A binder for this site on elongation factor P from Acidobacteriota had to cover exposed aromatic and aliphatic side chains on a set of strands while accommodating the acidic and polar groups around them. Every effect on binding described here was a computational judgment, drawn from how a structure prediction model rated the interface, and the structures too were computed rather than measured.

Target sequence: MVNASDLRAGMVIRIDNGPFSVMEATYHIGQGKMPGSVHTKLRDILKGTTKELRFRPEERLEETMLERQEMEFLYGDADSATFMNPQSFEQISIPLETIGPGHAFLRAEMSVPVEFYNDRPVSIVMPTTVDLAVETTVPPVHQQQDNTYKSATLENGMEVMVPQFVAPGEVVRIEVATGKYVERLRKDSRKY

Starting minibinder: SRRDFLRELRSVQRVLRRYGLTYRFRSFRDYLLMRAFQRFLRRRGVRDDRRLIYYFRRFFRGQQ

This is the structural model for those sequences.
Amino acid sequence: MVNASDLRAGMVIRIDNGPFSVMEATYHIGQGKMPGSVHTKLRDILKGTTKELRFRPEERLEETMLERQEMEFLYGDADSATFMNPQSFEQISIPLETIGPGHAFLRAEMSVPVEFYNDRPVSIVMPTTVDLAVETTVPPVHQQQDNTYKSATLENGMEVMVPQFVAPGEVVRIEVATGKYVERLRKDSRKY
Amino acid sequence: SRRDFLRELRSVQRVLRRYGLTYRFRSFRDYLLMRAFQRFLRRRGVRDDRRLIYYFRRFFRGQQ
Repeated sequence: MVNASDLRAGMVIRIDNGPFSVMEATYHIGQGKMPGSVHTKLRDILKGTTKELRFRPEERLEETMLERQEMEFLYGDADSATFMNPQSFEQISIPLETIGPGHAFLRAEMSVPVEFYNDRPVSIVMPTTVDLAVETTVPPVHQQQDNTYKSATLENGMEVMVPQFVAPGEVVRIEVATGKYVERLRKDSRKY
Repeated sequence: SRRDFLRELRSVQRVLRRYGLTYRFRSFRDYLLMRAFQRFLRRRGVRDDRRLIYYFRRFFRGQQ
């Protein structure tokens, strides 16, 4: 049991006997005669739908845990990604809708935790950032007064906006949750 | 590359034939899975025929 005021992204709670993942939680402290509240954006893990609920800060909620199994990404197609348990060699396919937008960062060398609820795969745990080389972009420019961004195509085929100083062949760090540029990396600092 | 894939595939197929096994390409999925298998072998440093066959049987359960 946890207080609603302690909710944070990544937690899983049970509501009406169904599991919900906390996508966002914002605690609004009461002012004057207005009582406080916790505004949440939740994902129904079994249905894949999103809903917004508000709780009193002191409301007690049942927290639950998902089972995790490290699995190797094998390949993806138009609507699913296939993973293999490296010990048993069992293969499962998970809908891209279930994985969410981060599926675009899956690469054949990745081993990721797959999360299960009652033996059903319900999500994967992507790293917070992924490092990708810029395949194409316009030549780098200095002295940009407005700090404007430019389009770049990364090695995985994604298009991302990067600062004007980024050159083709450089490695950039991308935040998985947003798909946005974080920083340019030093040579040989690449993680994935 | 397609060329690298085909070269590695021929090598795998020679080992499979020696053990009375065949891998058939009936769909694009079969191609993707074979590429994943070749990558798996490289990552684990599989260099001998017996280990290759051991992993082939487990990776492709039901392939004969």

Residues numbered up to 64 below belong to the binder, and those from 72 upward to the target. Each variant was built on the running best and compared with it, beginning with the starting design.

The first variant combined Y55H and F59L in helix 3. Both old rings lay against the target's Phe89, and Phe59 also touched Leu74 and Met84 and made a backbone hydrogen bond to Gln91. It ranked far worse, with no reliable placement on the target. The smaller side chains probably covered this hydrophobic patch less well.

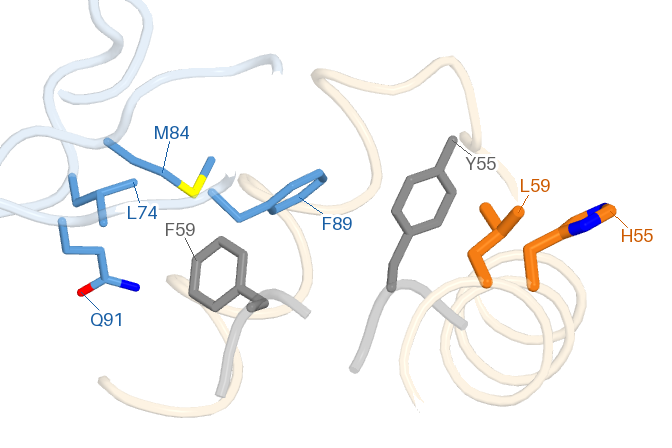
F59L and Y55H laid onto the earlier pose, with old side chains gray, new ones orange, and target Leu74, Met84, Phe89 and Gln91 blue. In every panel, a dashed line is a polar contact in that particular model; the text follows the consensus of the predictions, so the two can differ.

L33D, Y55M and R58N replaced a helix 2 leucine resting on the target's Tyr75 and helix 3 residues touching Phe89. The result was a large predicted loss, and the binder's position became uncertain. Putting a carboxylate against Tyr75 or thinning the cover over Phe89 could each have been costly.

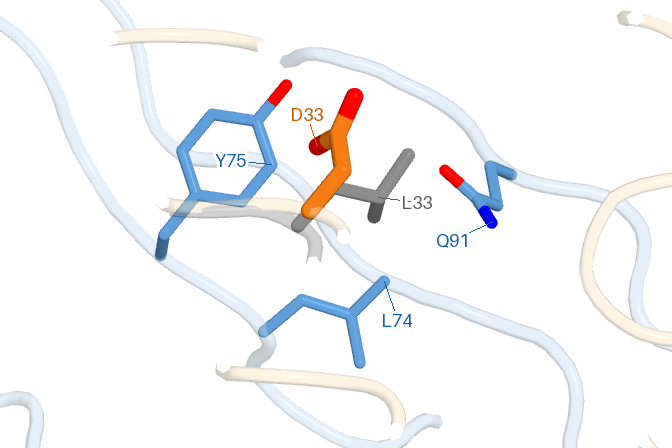
L33D laid onto the earlier pose, near target Leu74, Tyr75 and Gln91.

Y31R and R35L in helix 2 came with R57N in helix 3, all at positions without steady target contact. This variant ranked far lower and could not be placed with confidence. The contacts did not explain why.

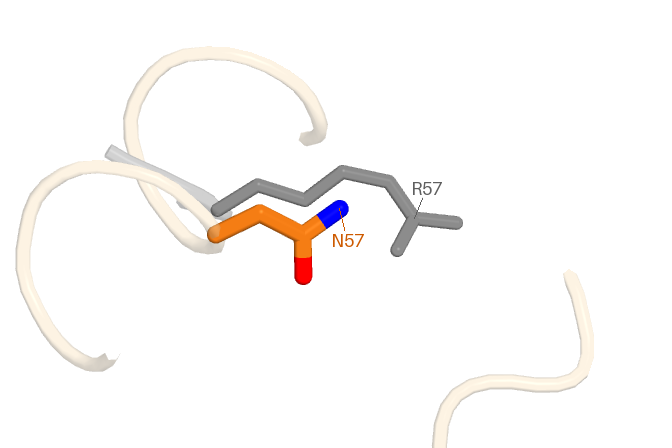
R57N laid onto the earlier pose, with no target residue close enough to draw.

R29A, R39N and F40L shortened helix 2 side chains that met the target at Tyr75, at Ala108, and at Met84 and Phe89, respectively. A large predicted loss followed, with no dependable binding mode. Packing may have weakened all along the helix.

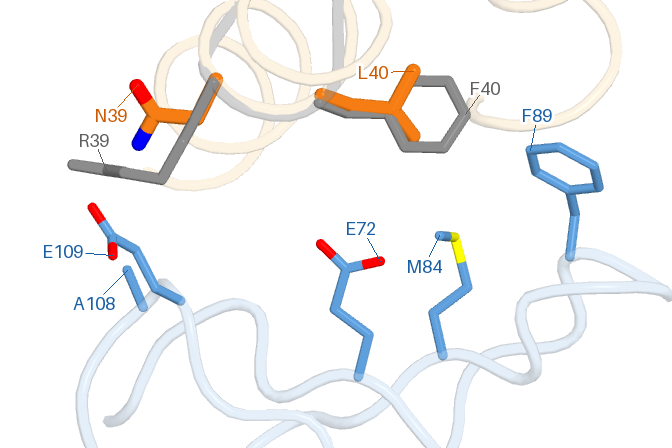
F40L and R39N laid onto the earlier pose, near target Glu72, Met84, Phe89, Ala108 and Glu109.

L33M and R58F changed the leucine on the target's Tyr75 and the arginine on Phe89. The pair ranked far worse, leaving the arrangement of the complex in doubt. Both new side chains were nonpolar, so hydrophobicity alone apparently did not suffice.

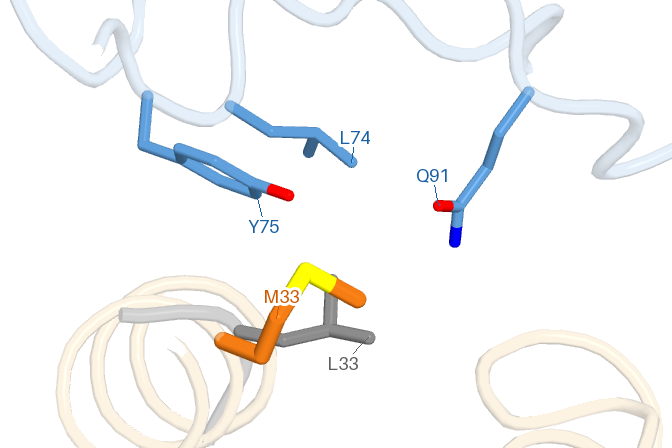
L33M beside target Leu74, Tyr75 and Gln91.

Y23F and R24E altered loop residues that had no steady contact with the target. The variant ranked better and became the running best. Neither new residue engaged the target, and Phe59 lost its contact with Leu74, so any benefit was presumably indirect.

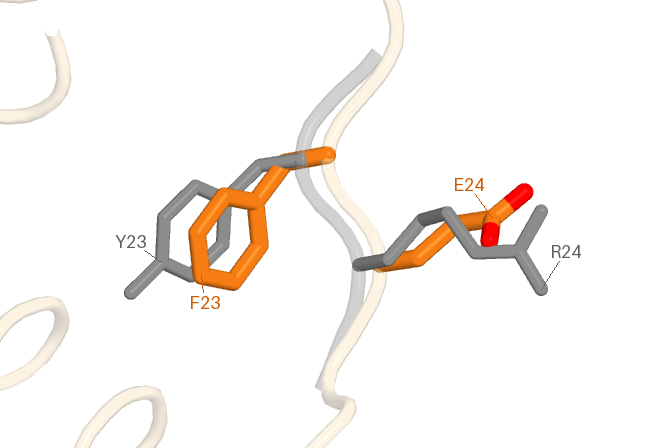
Y23F and R24E, with no target residue close enough to draw.

L32Q replaced a helix 2 leucine on the target's Tyr75, while F59M removed the ring lying on Met84 and Phe89. Together they gave a predicted loss. Met59 kept the old contacts, Gln32 stayed on Tyr75 and hydrogen-bonded to the Gly76 backbone, and Arg58 bonded to the Ser88 backbone, but Arg43 left Glu109. The added bonds perhaps failed to offset poorer nonpolar packing.

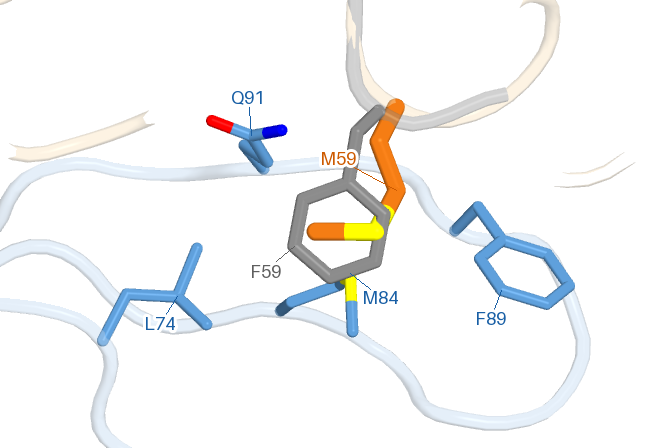
F59M among target Leu74, Met84, Phe89 and Gln91.

L33H, R58K and Q63Y changed the leucine on the target's Tyr75, the arginine on Phe89 and a loop glutamine without steady contact. This combination ranked higher and was carried forward. His33 packed against Tyr75 and hydrogen-bonded to both Tyr75 and Gln91, Lys58 stayed on Phe89, and Tyr63 grazed Tyr75. Phe59 traded Phe89 for Leu74. A ring that could both pack and hydrogen-bond plausibly suited this partly polar spot, though the replacements shared the credit.

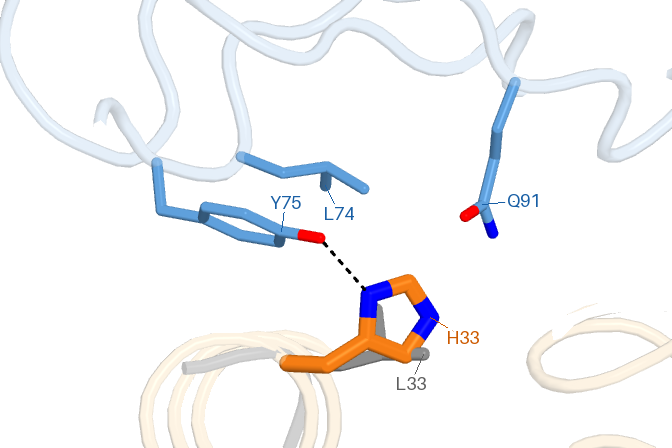
L33H beside target Leu74, Tyr75 and Gln91.

F59M next appeared with R51E, also in helix 3. Phe59 now touched the target's Leu74 and Met84, whereas Arg51 had no steady partner. The variant ranked lower. Met59 kept Met84 and the backbone bond to Gln91 but lost Leu74, and His33 lost its bond to Tyr75, although Arg61 gained one to the Ser88 backbone. A flexible chain may have filled the space less well than a ring.

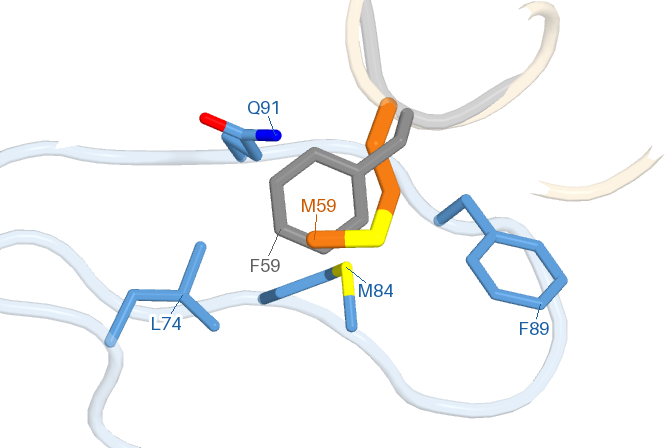
F59M with target Leu74, Met84, Phe89 and Gln91.

L32A, F40I and Y63Q replaced the leucine spanning the target's Tyr75 and Asp77, the ring on Met84 and Phe89, and the tyrosine brushing Tyr75. The predicted loss was large. Ala32 reached only Tyr75, Ile40 only Phe89, and Gln63 nothing steadily, while the His33 bond to Tyr75 disappeared. New contacts from Arg44 to Pro86 and Phe89, and from Lys58 to Gln87, apparently could not make up for the smaller side chains.

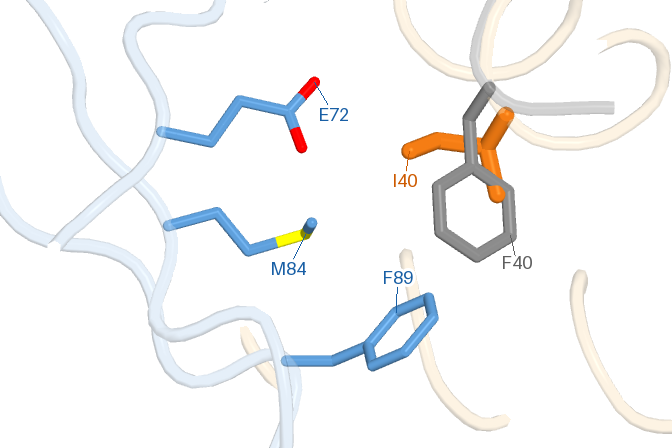
F40I near target Glu72, Met84 and Phe89.

L32F and R44F put rings in place of the leucine on the target's Tyr75 and Asp77 and a helix 2 arginine that grazed Pro86 and Phe89. The pair ranked far worse. Phe32 kept only Tyr75 and Phe44 found no steady partner, though Arg29 gained a hydrogen bond to Ser80. The extra bulk seemed to bring no useful packing.

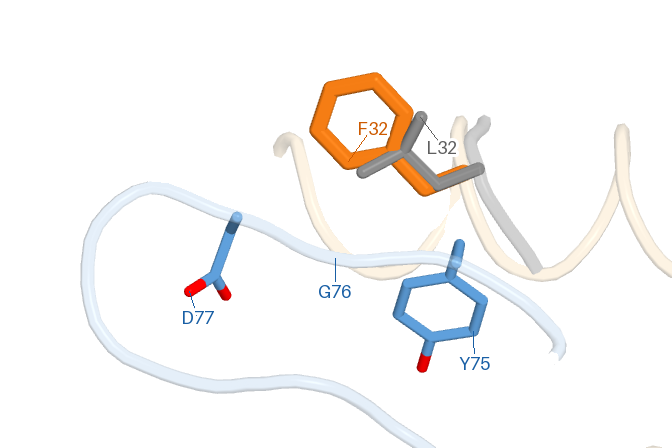
L32F beside target Tyr75, Gly76 and Asp77.

A36E and R44Q changed a helix 2 alanine lying on the target's Leu74 and the arginine skimming Pro86 and Phe89. The variant fell far lower in rank, with no trustworthy pose. Forcing a larger, charged group against Leu74 was a likely cause, but was not tested alone.

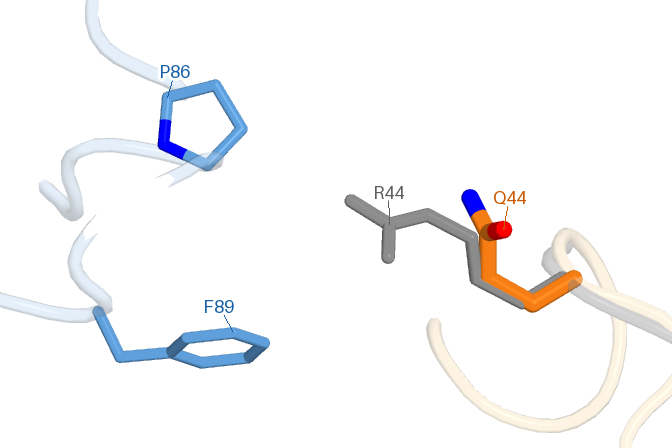
R44Q laid onto the earlier pose, near target Pro86 and Phe89.

R29Q and L32N placed amides where Arg29 had packed on the target's Tyr75 and formed a salt bridge with Asp77, and where Leu32 had touched both. A large predicted loss resulted. Gln29 merely rested on Asp77, Asn32 hydrogen-bonded to it while staying on Tyr75, and His33 lost its Tyr75 bond. Neutral amides probably could not replace the charge pairing and nonpolar cover.

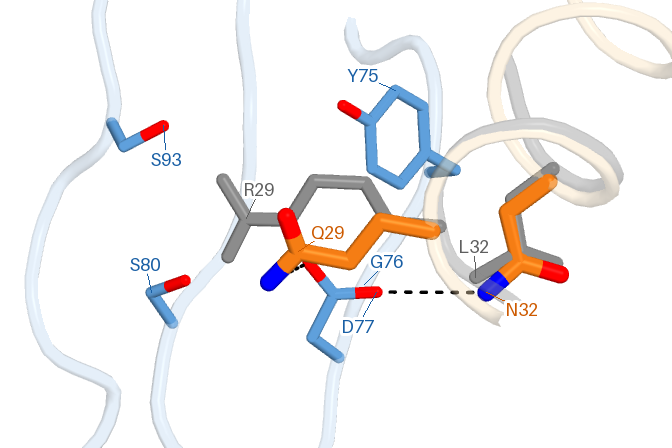
R29Q and L32N near target Tyr75, Gly76, Asp77, Ser80 and Ser93.

L6I changed a helix 1 residue without steady target contact, and H33L reverted the histidine bonded to the target's Tyr75 and Gln91. This ranked worse. Leu33 still packed on Tyr75 but could not form those hydrogen bonds, and Phe59 shifted from Leu74 to Phe89. The result suggested that the histidine's polar contacts mattered.

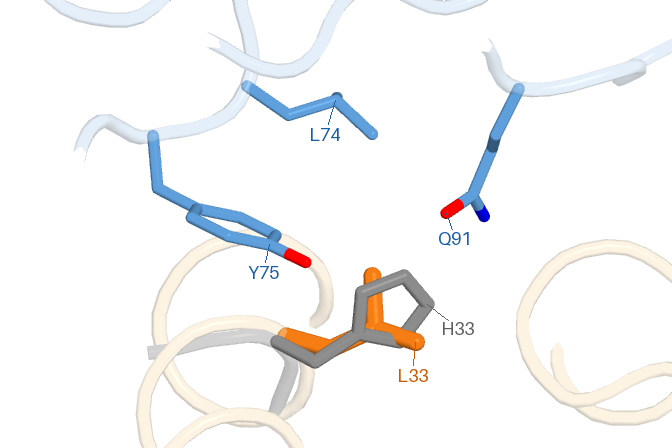
H33L beside target Leu74, Tyr75 and Gln91.

L32R, R39K and F40Y replaced the leucine on the target's Tyr75 and Asp77, the arginine that touched Ala108 and bonded to the Leu74 backbone, and the ring on Met84 and Phe89. The variant ranked far lower. Arg32 gained a Gly76 backbone bond and an Asp77 salt bridge, and Tyr40 kept the old packing, but Lys39 only brushed Ala108. Losing the Leu74 bond or placing a hydroxyl in the hydrophobic patch may have outweighed the additions.

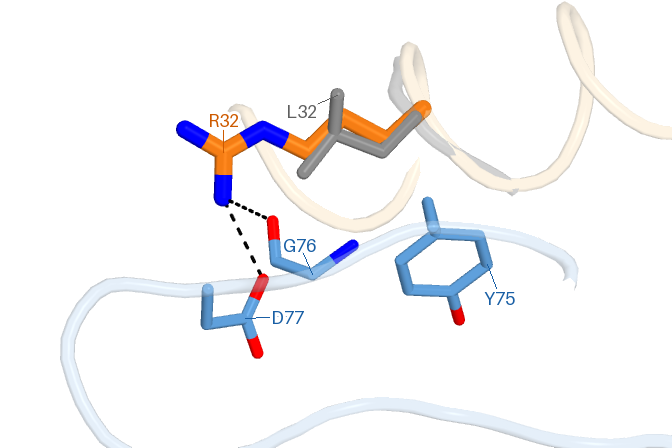
L32R beside target Tyr75, Gly76 and Asp77.

T22S altered a loop residue lacking steady contact, and H33Q replaced the histidine bonded to the target's Tyr75 and Gln91. The outcome was a predicted loss. Gln33 kept the Tyr75 packing and the Gln91 bond but not the Tyr75 bond, so an amide appeared to do only part of histidine's job.

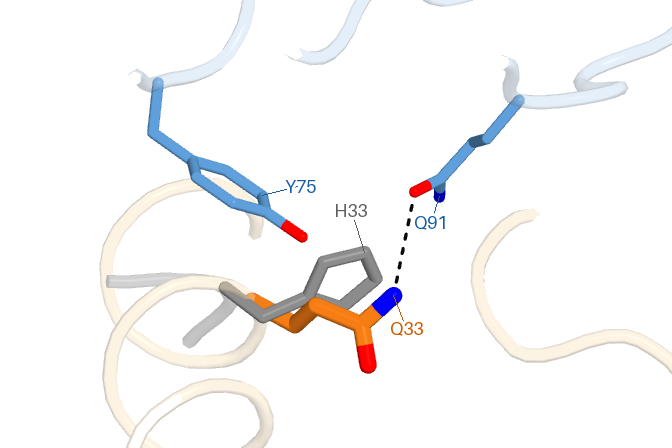
H33Q beside target Tyr75 and Gln91.

E8K in helix 1 and Y54D in helix 3 changed residues with no steady target partner. The variant ranked better and took over as the running best. Neither new residue engaged the target, but Arg42 formed a salt bridge with Glu109 and Phe59 regained Phe89. The new charges may have subtly adjusted how the helices sat.

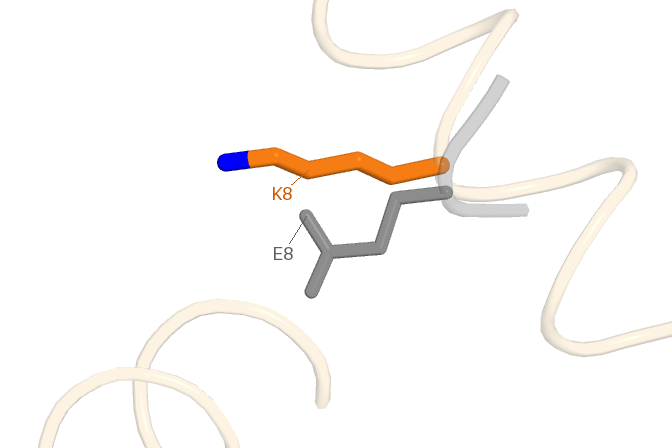
E8K, with no target residue close enough to draw.

H33I and F40Y replaced the histidine bonded to the target's Tyr75 and Gln91 and the ring on Met84 and Phe89. They brought a large predicted loss. Ile33 kept only its Tyr75 packing, Tyr40 held the old contacts, and the Arg42 salt bridge with Glu109 vanished. The missing polar contacts probably hurt, and the added hydroxyl may have too.

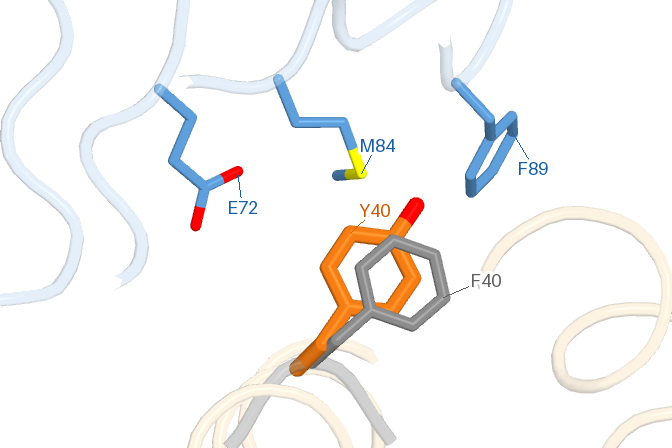
F40Y near target Glu72, Met84 and Phe89.

The overall best design carried Y23F, R24E, L33H, R58K, Q63Y, E8K and Y54D. It ranked far better than the start, and its interface was predicted with confidence.

Final sequence: SRRDFLRKLRSVQRVLRRYGLTFEFRSFRDYLHMRAFQRFLRRRGVRDDRRLIDYFRKFFRGYQ

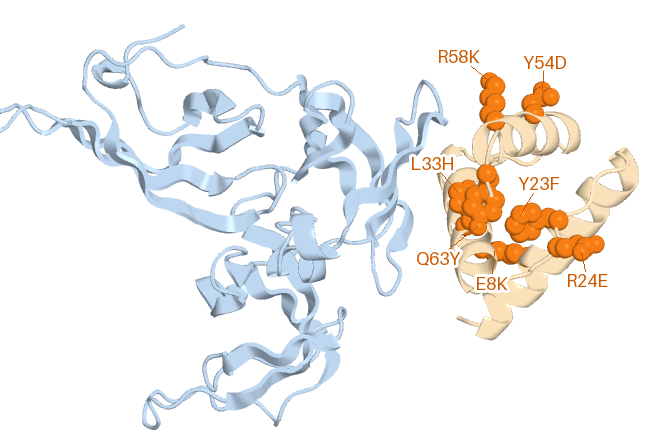
The final complex, with the target pale blue, the binder pale orange and side chains differing from the start as orange spheres.

The predictions favored a binder that covered the target's Leu74, Met84 and Phe89 with phenylalanines at 40 and 59, flanked by Tyr55 and Lys58 on Phe89 and a small Ala36 against Leu74. At Tyr75 they favored leucine at 32 and histidine at 33, which also reached Gln91. Arginines served the rim: Arg29 paired with Asp77, Arg42 with Glu109 and Arg43 with Glu72, while Arg39, Arg44 and Arg61 bonded to the target's backbone.

Because replacements always came in groups, the warnings applied to combinations. Variants ranked lower when they removed the rings at 40, 55 or 59, added a hydroxyl at 40, replaced Leu32 or His33, or put a carboxylate at 33 or 36. Extra polar bonds from position 32 never rescued a variant, so the predictions favored keeping the nonpolar cover intact and placing charges around its edge.